# Mutating a minibinder against GldC

The target was the gliding motility protein GldC from Flavobacteriales, and the binder was a 63-residue minibinder. Every structure and every effect on binding described here was computed, not measured.

Target sequence: MKDEITKETTITLKVGLDENQVPVDMHWNASDGGGNGKCKAFMLSIWDEVDENTMRIDLWNKEMSVYDMQRFFHQTLLTMSDTFKNATGQENISNDIRKFADEFAKKTELLG

Starting design: SKKRIYLEIRLYLFEAPEEEARRRLEELVPELKEEGFEVKVRPFPRPDGNVRVYVFAIRITDE

Structure prediction before any mutation:
């Protein structure tokens, strides 16, 4: 009767908004991998199979500085290059993304 | 003191055979709607015959 069922994972993002609907409190929780905490920003990308497009939810609070945002984007670019390589095996294209991430870091002065 | 509006986003991810995935969704989706969530379901068939399911639930609450 029992299958080798994969476990259910839940990710929760709770965002408190001020009177102008600007994020001020941001919390995350993930049931698998064990963790929760405060955050200043998140970027969520979802491939919607019905509409065949990418649904995106990007939010950040008032405490997210320009420097924080630059670091966030740089790290996101690097992670996306890795994900693309792992998902497709196209290392040359993944390296192109990584090269841009390096250029981004230089132009924003993240890498001394 | 001011009331604060909360945006809550929940993402459920699971993978199971089609029949079991359907049964889980038939339990989960009404439960989320009863809690006030707007719900979207995105199933992705896998090569092994399982279905990977993402459930996105969003609500706005006062508090």
């Amino acid at each position: 009767m029992k299958d080798e069922i994969t476990k259910e994972t839940t990710i929760t993002l709770k965002v408190g908004l001020d009177e102008n609907q600007v994020p001020v409190d941001m919390h995350w929780n993930a049931s698998d991998g064990g963790g929760n905490g405060k955050c200043k920003a998140f970027m969520l990308s979802i491939w919607d199979e019905v509409d065949e497009n990418t649904m995106r939810i990007d939010l950040w609070n008032k405490e997210m500085s320009v420097y924080d945002m630059q670091r966030f984007f740089h790290q996101t670019l690097l992670t996306m290059s890795d994900t693309f390589k792992n998902a497709t095996g196209q290392e040359n294209i993944s390296n192109d993304i990584r090269k841009f991430a390096d250029e981004f870091a230089k132009k924003t002065e993240l890498l001394g | 003191s001011k009331k604060r509006i909360y945006l809550e986003i929940r993402l459920y991810l699971f993978e199971a055979p089609e029949e079991e995935a359907r049964r889980r969704l038939e339990e989960l989706v009404p439960e989320l709607k009863e809690e006030g969530f707007e719900v979207k379901v995105r199933p992705f068939p896998r090569p092994d015959g399982n279905v990977r399911v993402y459930v996105f639930a969003i609500r706005i609450t006062d508090e």

The binder's first strand paired with a target strand, with binder I5, L7, I9, L11 and L13 making backbone hydrogen bonds to target L17, V15, L13, I11 and T9, respectively. Binder R24 and R42 formed salt bridges with target E8 and D48.

Each round mutated the parent sequence, meaning the best design so far. Residues below are the binder's unless marked as the target's.

## Round 1: R10E

The R10E mutant looked like a step backward in predicted binding. R10, on the first strand, had rested against target T12, and with its charge reversed the binder could not be placed reliably. R10 stayed.

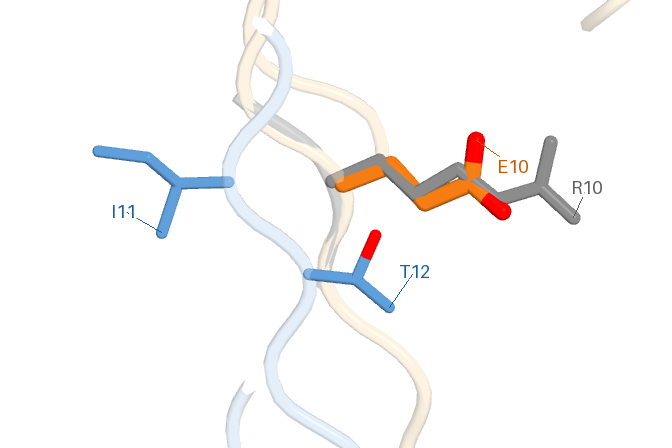
R10E beside target I11 and T12, with the old side chain gray, the new one orange and target residues blue. Here and below, any dashes link polar atoms that lie close in one sampled model; the text goes by what most predictions agree on, which may be fewer bonds.

## Round 2: I9F and E20F

What I9F with E20F did to predicted binding was improve it. On the first strand, F9 kept the backbone bond and touched target L13, F42, I57 and L59, where I9 had packed only against I57. In the first helix, F20 lay against target E4, replacing a negative charge near target D3. Fuller hydrophobic packing and reduced repulsion may both have helped. Both mutations entered the parent sequence.

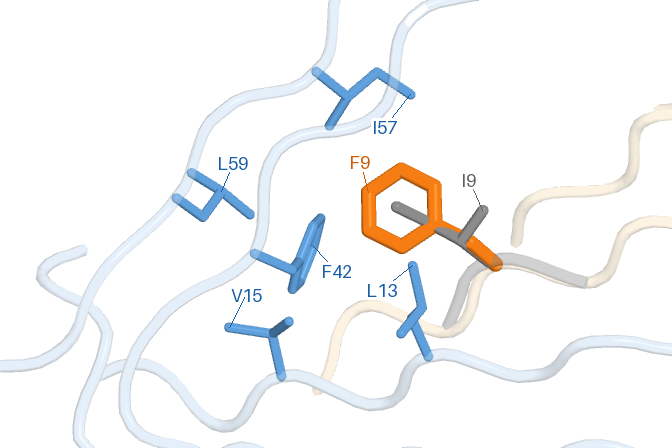
I9F with target L13, V15, F42, I57 and L59.

## Round 3: R10L

R10L made the binder's modelled binding far worse. With leucine replacing the arginine against target T12, no dependable complex emerged, suggesting that hydrophobicity could not substitute for arginine's length or charge. R10L was dropped.

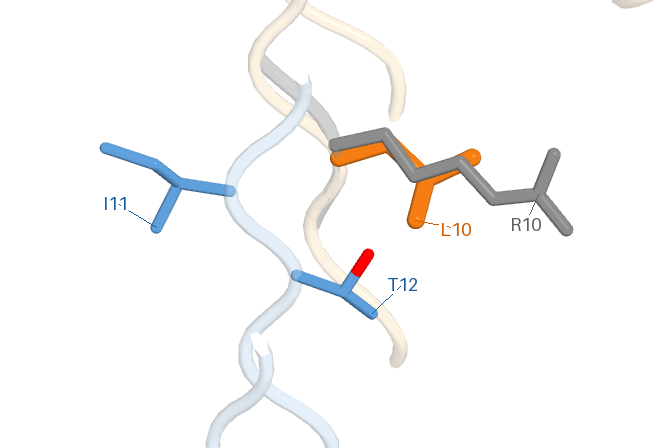
R10L near target I11 and T12.

## Round 4: E15R and F20Y

With E15R and F20Y, the binder was expected to bind about as strongly as before. E15, late in the first strand, had only grazed the target, while R15 made a backbone hydrogen bond to target T6. Y20 merely brushed target E4, where F20 had packed. These effects may have cancelled, and neither mutation was kept.

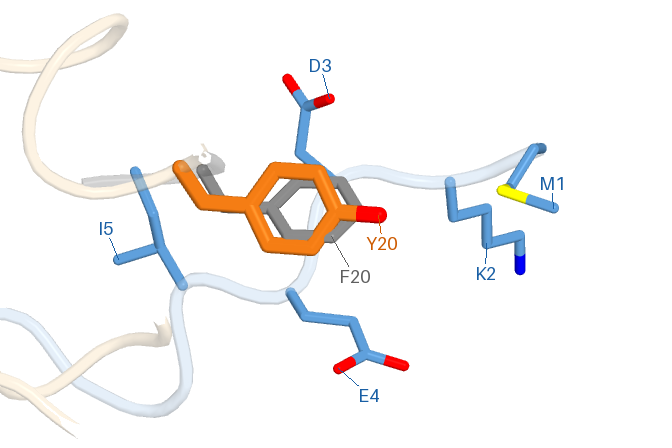
F20Y with target residues M1 through I5.

## Round 5: R10M and R42K

The variant carrying R10M and R42K showed a loss in computed affinity. The arginines had supplied packing against target T12 and a second-strand salt bridge to target D48. The mutant's placement was uncertain, and neither mutation could be singled out. Both were dropped.

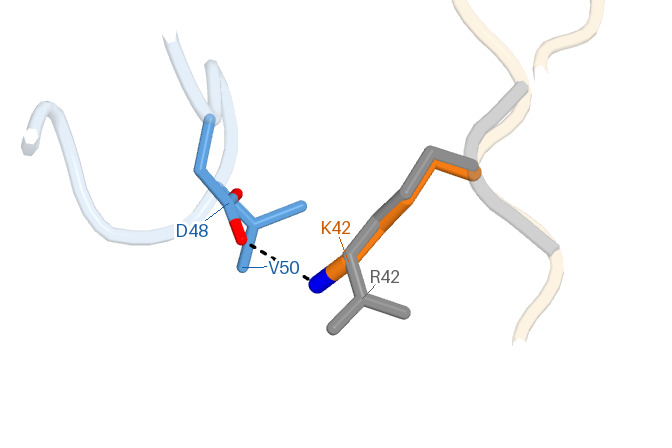
R42K beside target D48 and V50.

## Round 6: F20E

Grafting F20E onto the parent sequence loosened its predicted grip. F20 had leaned on target E4, and restoring glutamate left no trustworthy binding mode, plausibly through repulsion from target D3 and E4. This supported a contribution from F20 in round 2, and it stayed.

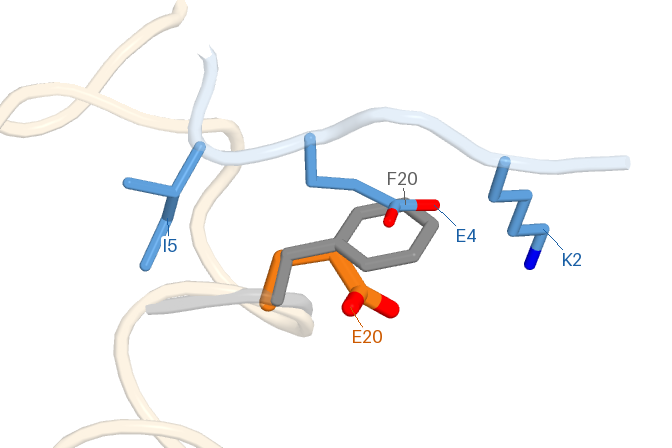
F20E with target K2, E4 and I5.

## Round 7: I5R

The I5R mutant looked like an improvement in predicted binding. At the start of the first strand, the parent sequence's I5 had made only a backbone bond to target L17. R5 kept it and added packing there, probably through its long aliphatic stem, although binder P17 lost contact with target E4. I5R was carried forward.

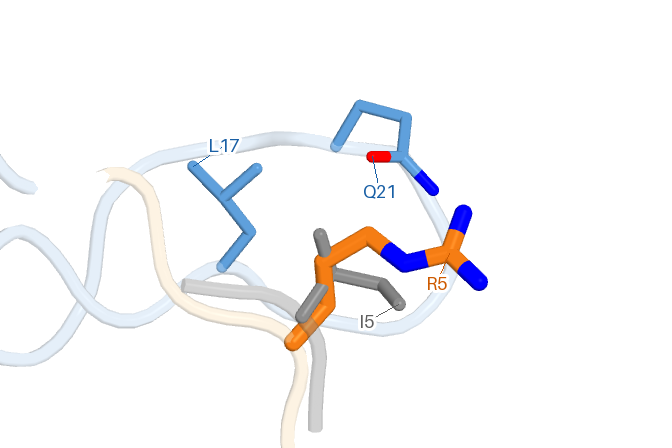
I5R near target L17 and Q21.

## Round 8: L11H

What L11H did to modelled binding was reduce it sharply. L11 had bonded to the backbone of target I11 midway along the paired strands, whereas the mutant found no convincing arrangement. A polar ring may have suited this hydrophobic neighbour poorly. L11 stayed.

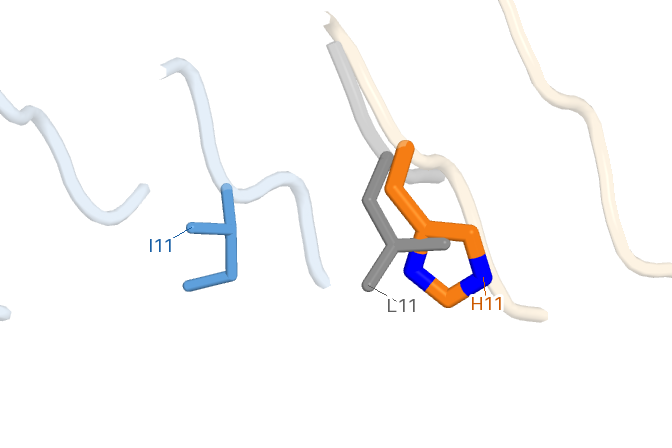
L11H beside target I11.

## Round 9: F9R and F56M

Together, F9R and F56M made predicted binding far worse. F9 had nestled among target L13, F42, I57 and L59, and third-strand F56 had touched target I46. No reliable complex remained. A charge in that hydrophobic patch was a likely cause, though F56M was not tested alone. Neither was kept.

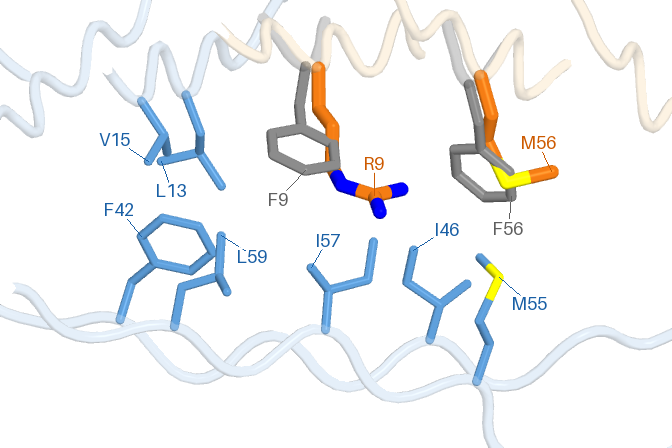
F9R and F56M with target residues including L13, F42, I46, I57 and L59.

## Round 10: F9L and L11K

With F9L and L11K, the binder was expected to bind much less strongly. The pair removed the ring from the target's hydrophobic patch and put a charge opposite target I11. Either could have hurt, but the modelled complex was too uncertain to tell. The parent sequence stood.

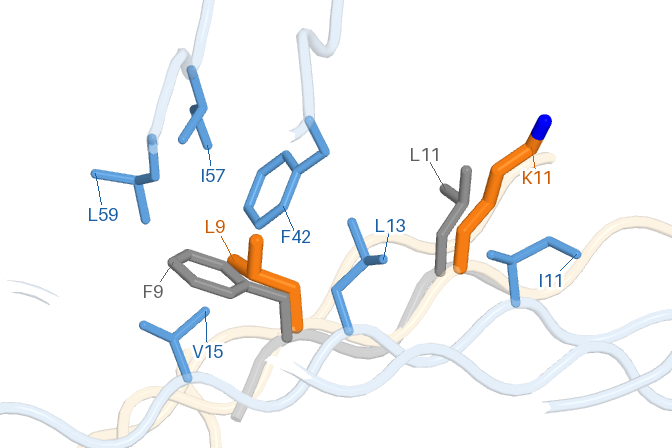
F9L and L11K with target residues including I11, L13, I57 and L59.

## Round 11: F44K

Variant F44K showed essentially no change in computed affinity. On the second strand, lysine lay against target E49 as phenylalanine had, without forming a salt bridge. F56 gained contact with target I57, but the parent sequence stayed as it was.

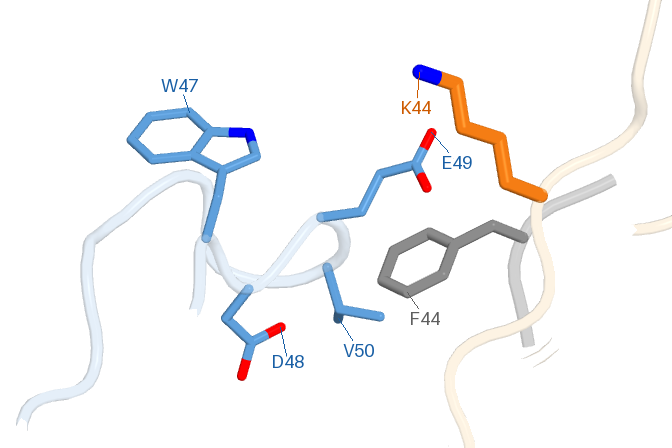
F44K with target W47, D48, E49 and V50.

## Round 12: L11V and E15H

Grafting L11V and E15H onto the parent sequence weakened its predicted hold. V11 kept the backbone bond to target I11, and H15 gained one to target T6, which E15 had only skimmed. These contacts did not explain the loss. Both mutations were dropped.

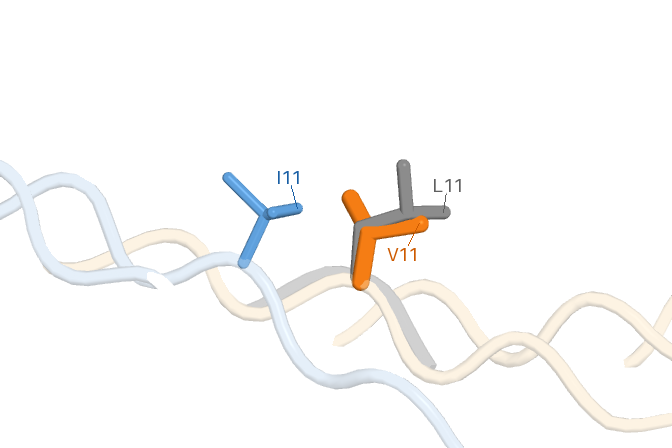
L11V beside target I11.

## Round 13: F44K and Y54L

The mutant combining F44K and Y54L looked like a large improvement in predicted binding. Position 44 still lay against target E49. On the third strand, Y54 had made no lasting contact, and L54 only grazed target I46. Elsewhere, L11 gained packing against target I46, and R42 gained contact with target V50 and a salt bridge to target D51, while F9 lost target F42.

Since F44K alone had changed little, Y54L probably drove the gain, by itself or with K44, perhaps by letting neighbours settle closer. Both were carried forward.

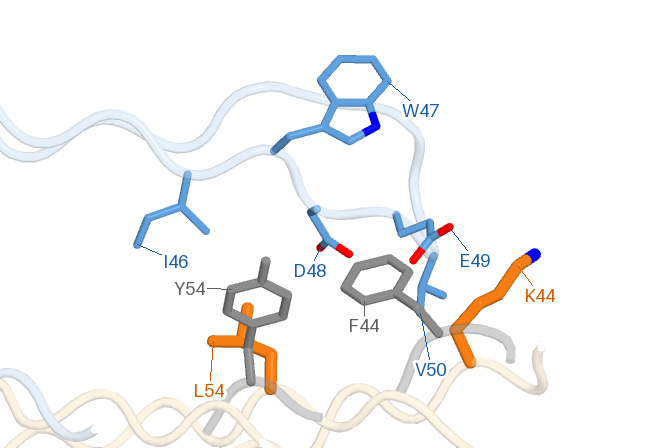
F44K and Y54L with target residues I46 through V50.

## Round 14: R4A and F9V

What R4A with F9V did to computed binding was reduce it greatly. Loop residue R4 had covered target G16, L17 and V24, while alanine made no stable contact. V9 kept the backbone bond but lost the packing against target L13, I57 and L59. Strand pairing alone apparently could not compensate for the shorter side chains, and neither was kept.

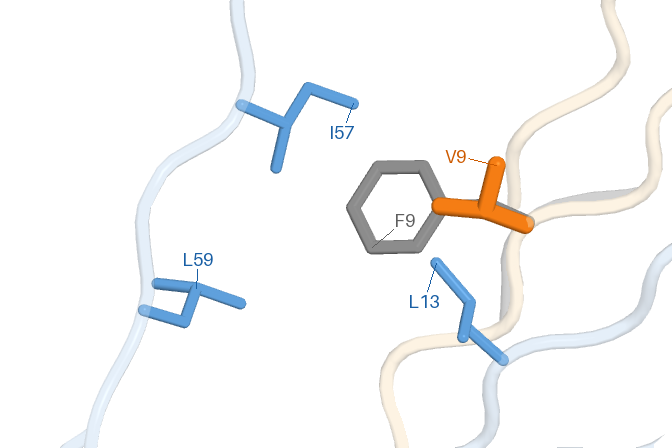
F9V with target L13, I57 and L59.

## Round 15: L11Y and R42Y

L11Y and R42Y together made modelled binding far worse. Y11 held on to target I11 but traded target I46 for L44. Y42 lay against target I46 and D48, giving up arginine's salt bridges to target D48 and D51. Lost charge pairing, added bulk or both may have been responsible. The parent sequence stood.

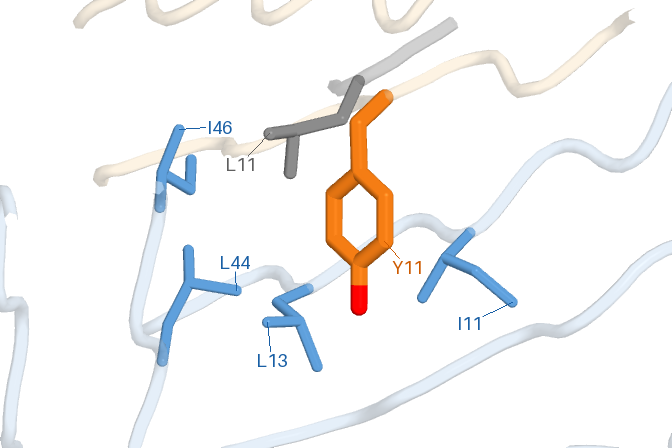
L11Y with target I11, L13, L44 and I46.

## Round 16: R24M

With R24M, the binder was expected to bind far less strongly. At this first-helix position, methionine preserved the packing against target I5 but not the salt bridge to target E8, pointing to the charge pair as the important contact. R24 stayed.

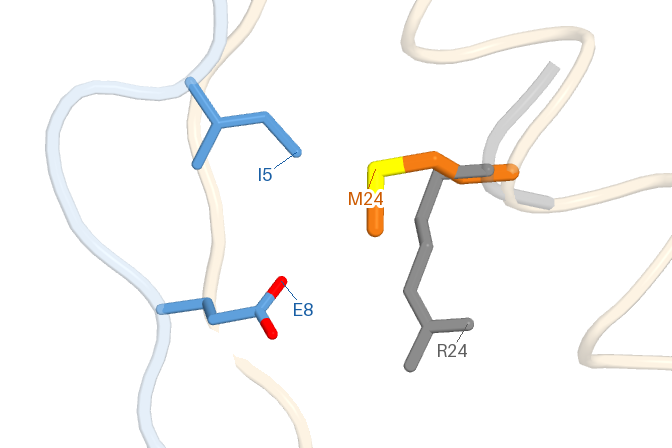
R24M beside target I5 and E8.

## Round 17: R5L and R24H

The variant carrying R5L and R24H showed a large loss in computed affinity. L5 kept both contacts with target L17, while H24 lost target I5 and replaced the salt bridge to target E8 with a hydrogen bond and packing. Round 16 made position 24 the likelier cause, without clearing R5L. Neither was kept.

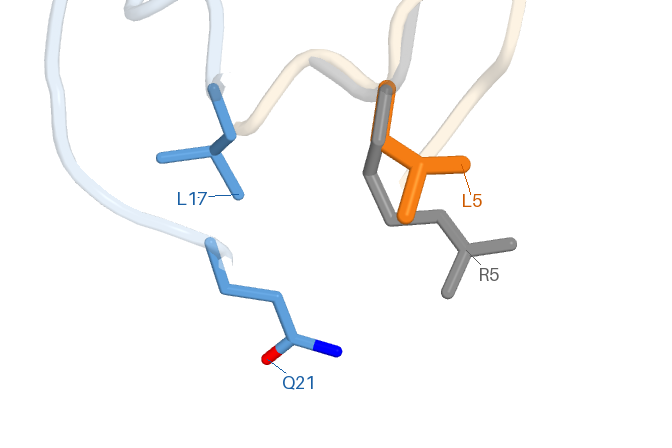
R5L near target L17 and Q21.

## The resulting design

The best design carried I5R, I9F, E20F, F44K and Y54L. It was predicted to bind far better than the start, with a confidently modelled interface.

Final sequence: SKKRRYLEFRLYLFEAPEEFARRRLEELVPELKEEGFEVKVRPKPRPDGNVRVLVFAIRITDE

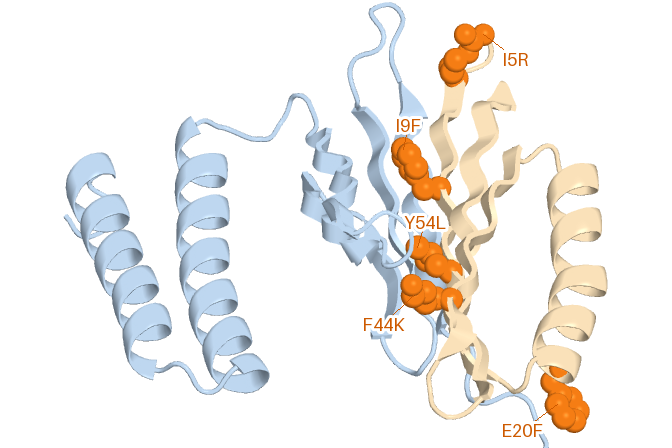
The whole final complex, with the target pale blue, the binder pale orange and side chains that differ from the start as orange spheres.

## What GldC wants from a binder

The predictions favored a binder strand paired along target T6 to L17 and backed by hydrophobic side chains: phenylalanine at position 9 against target L13, I57 and L59, and leucine at 11 against target I11 and I46. They preferred arginine at 5 and 10, phenylalanine at 20 and, alongside K44, leucine over tyrosine at 54. Arginine suited position 24, opposite target E8, and 42, opposite target D48 and D51. Position 44 accepted phenylalanine or lysine.

The predictions argued against glutamate at 20, histidine at 11, and replacing R10 or R24. Smaller or charged residues at 9, other substitutions at 11, and replacing R4, R42 or F56 also fared poorly, though only paired mutations tested them.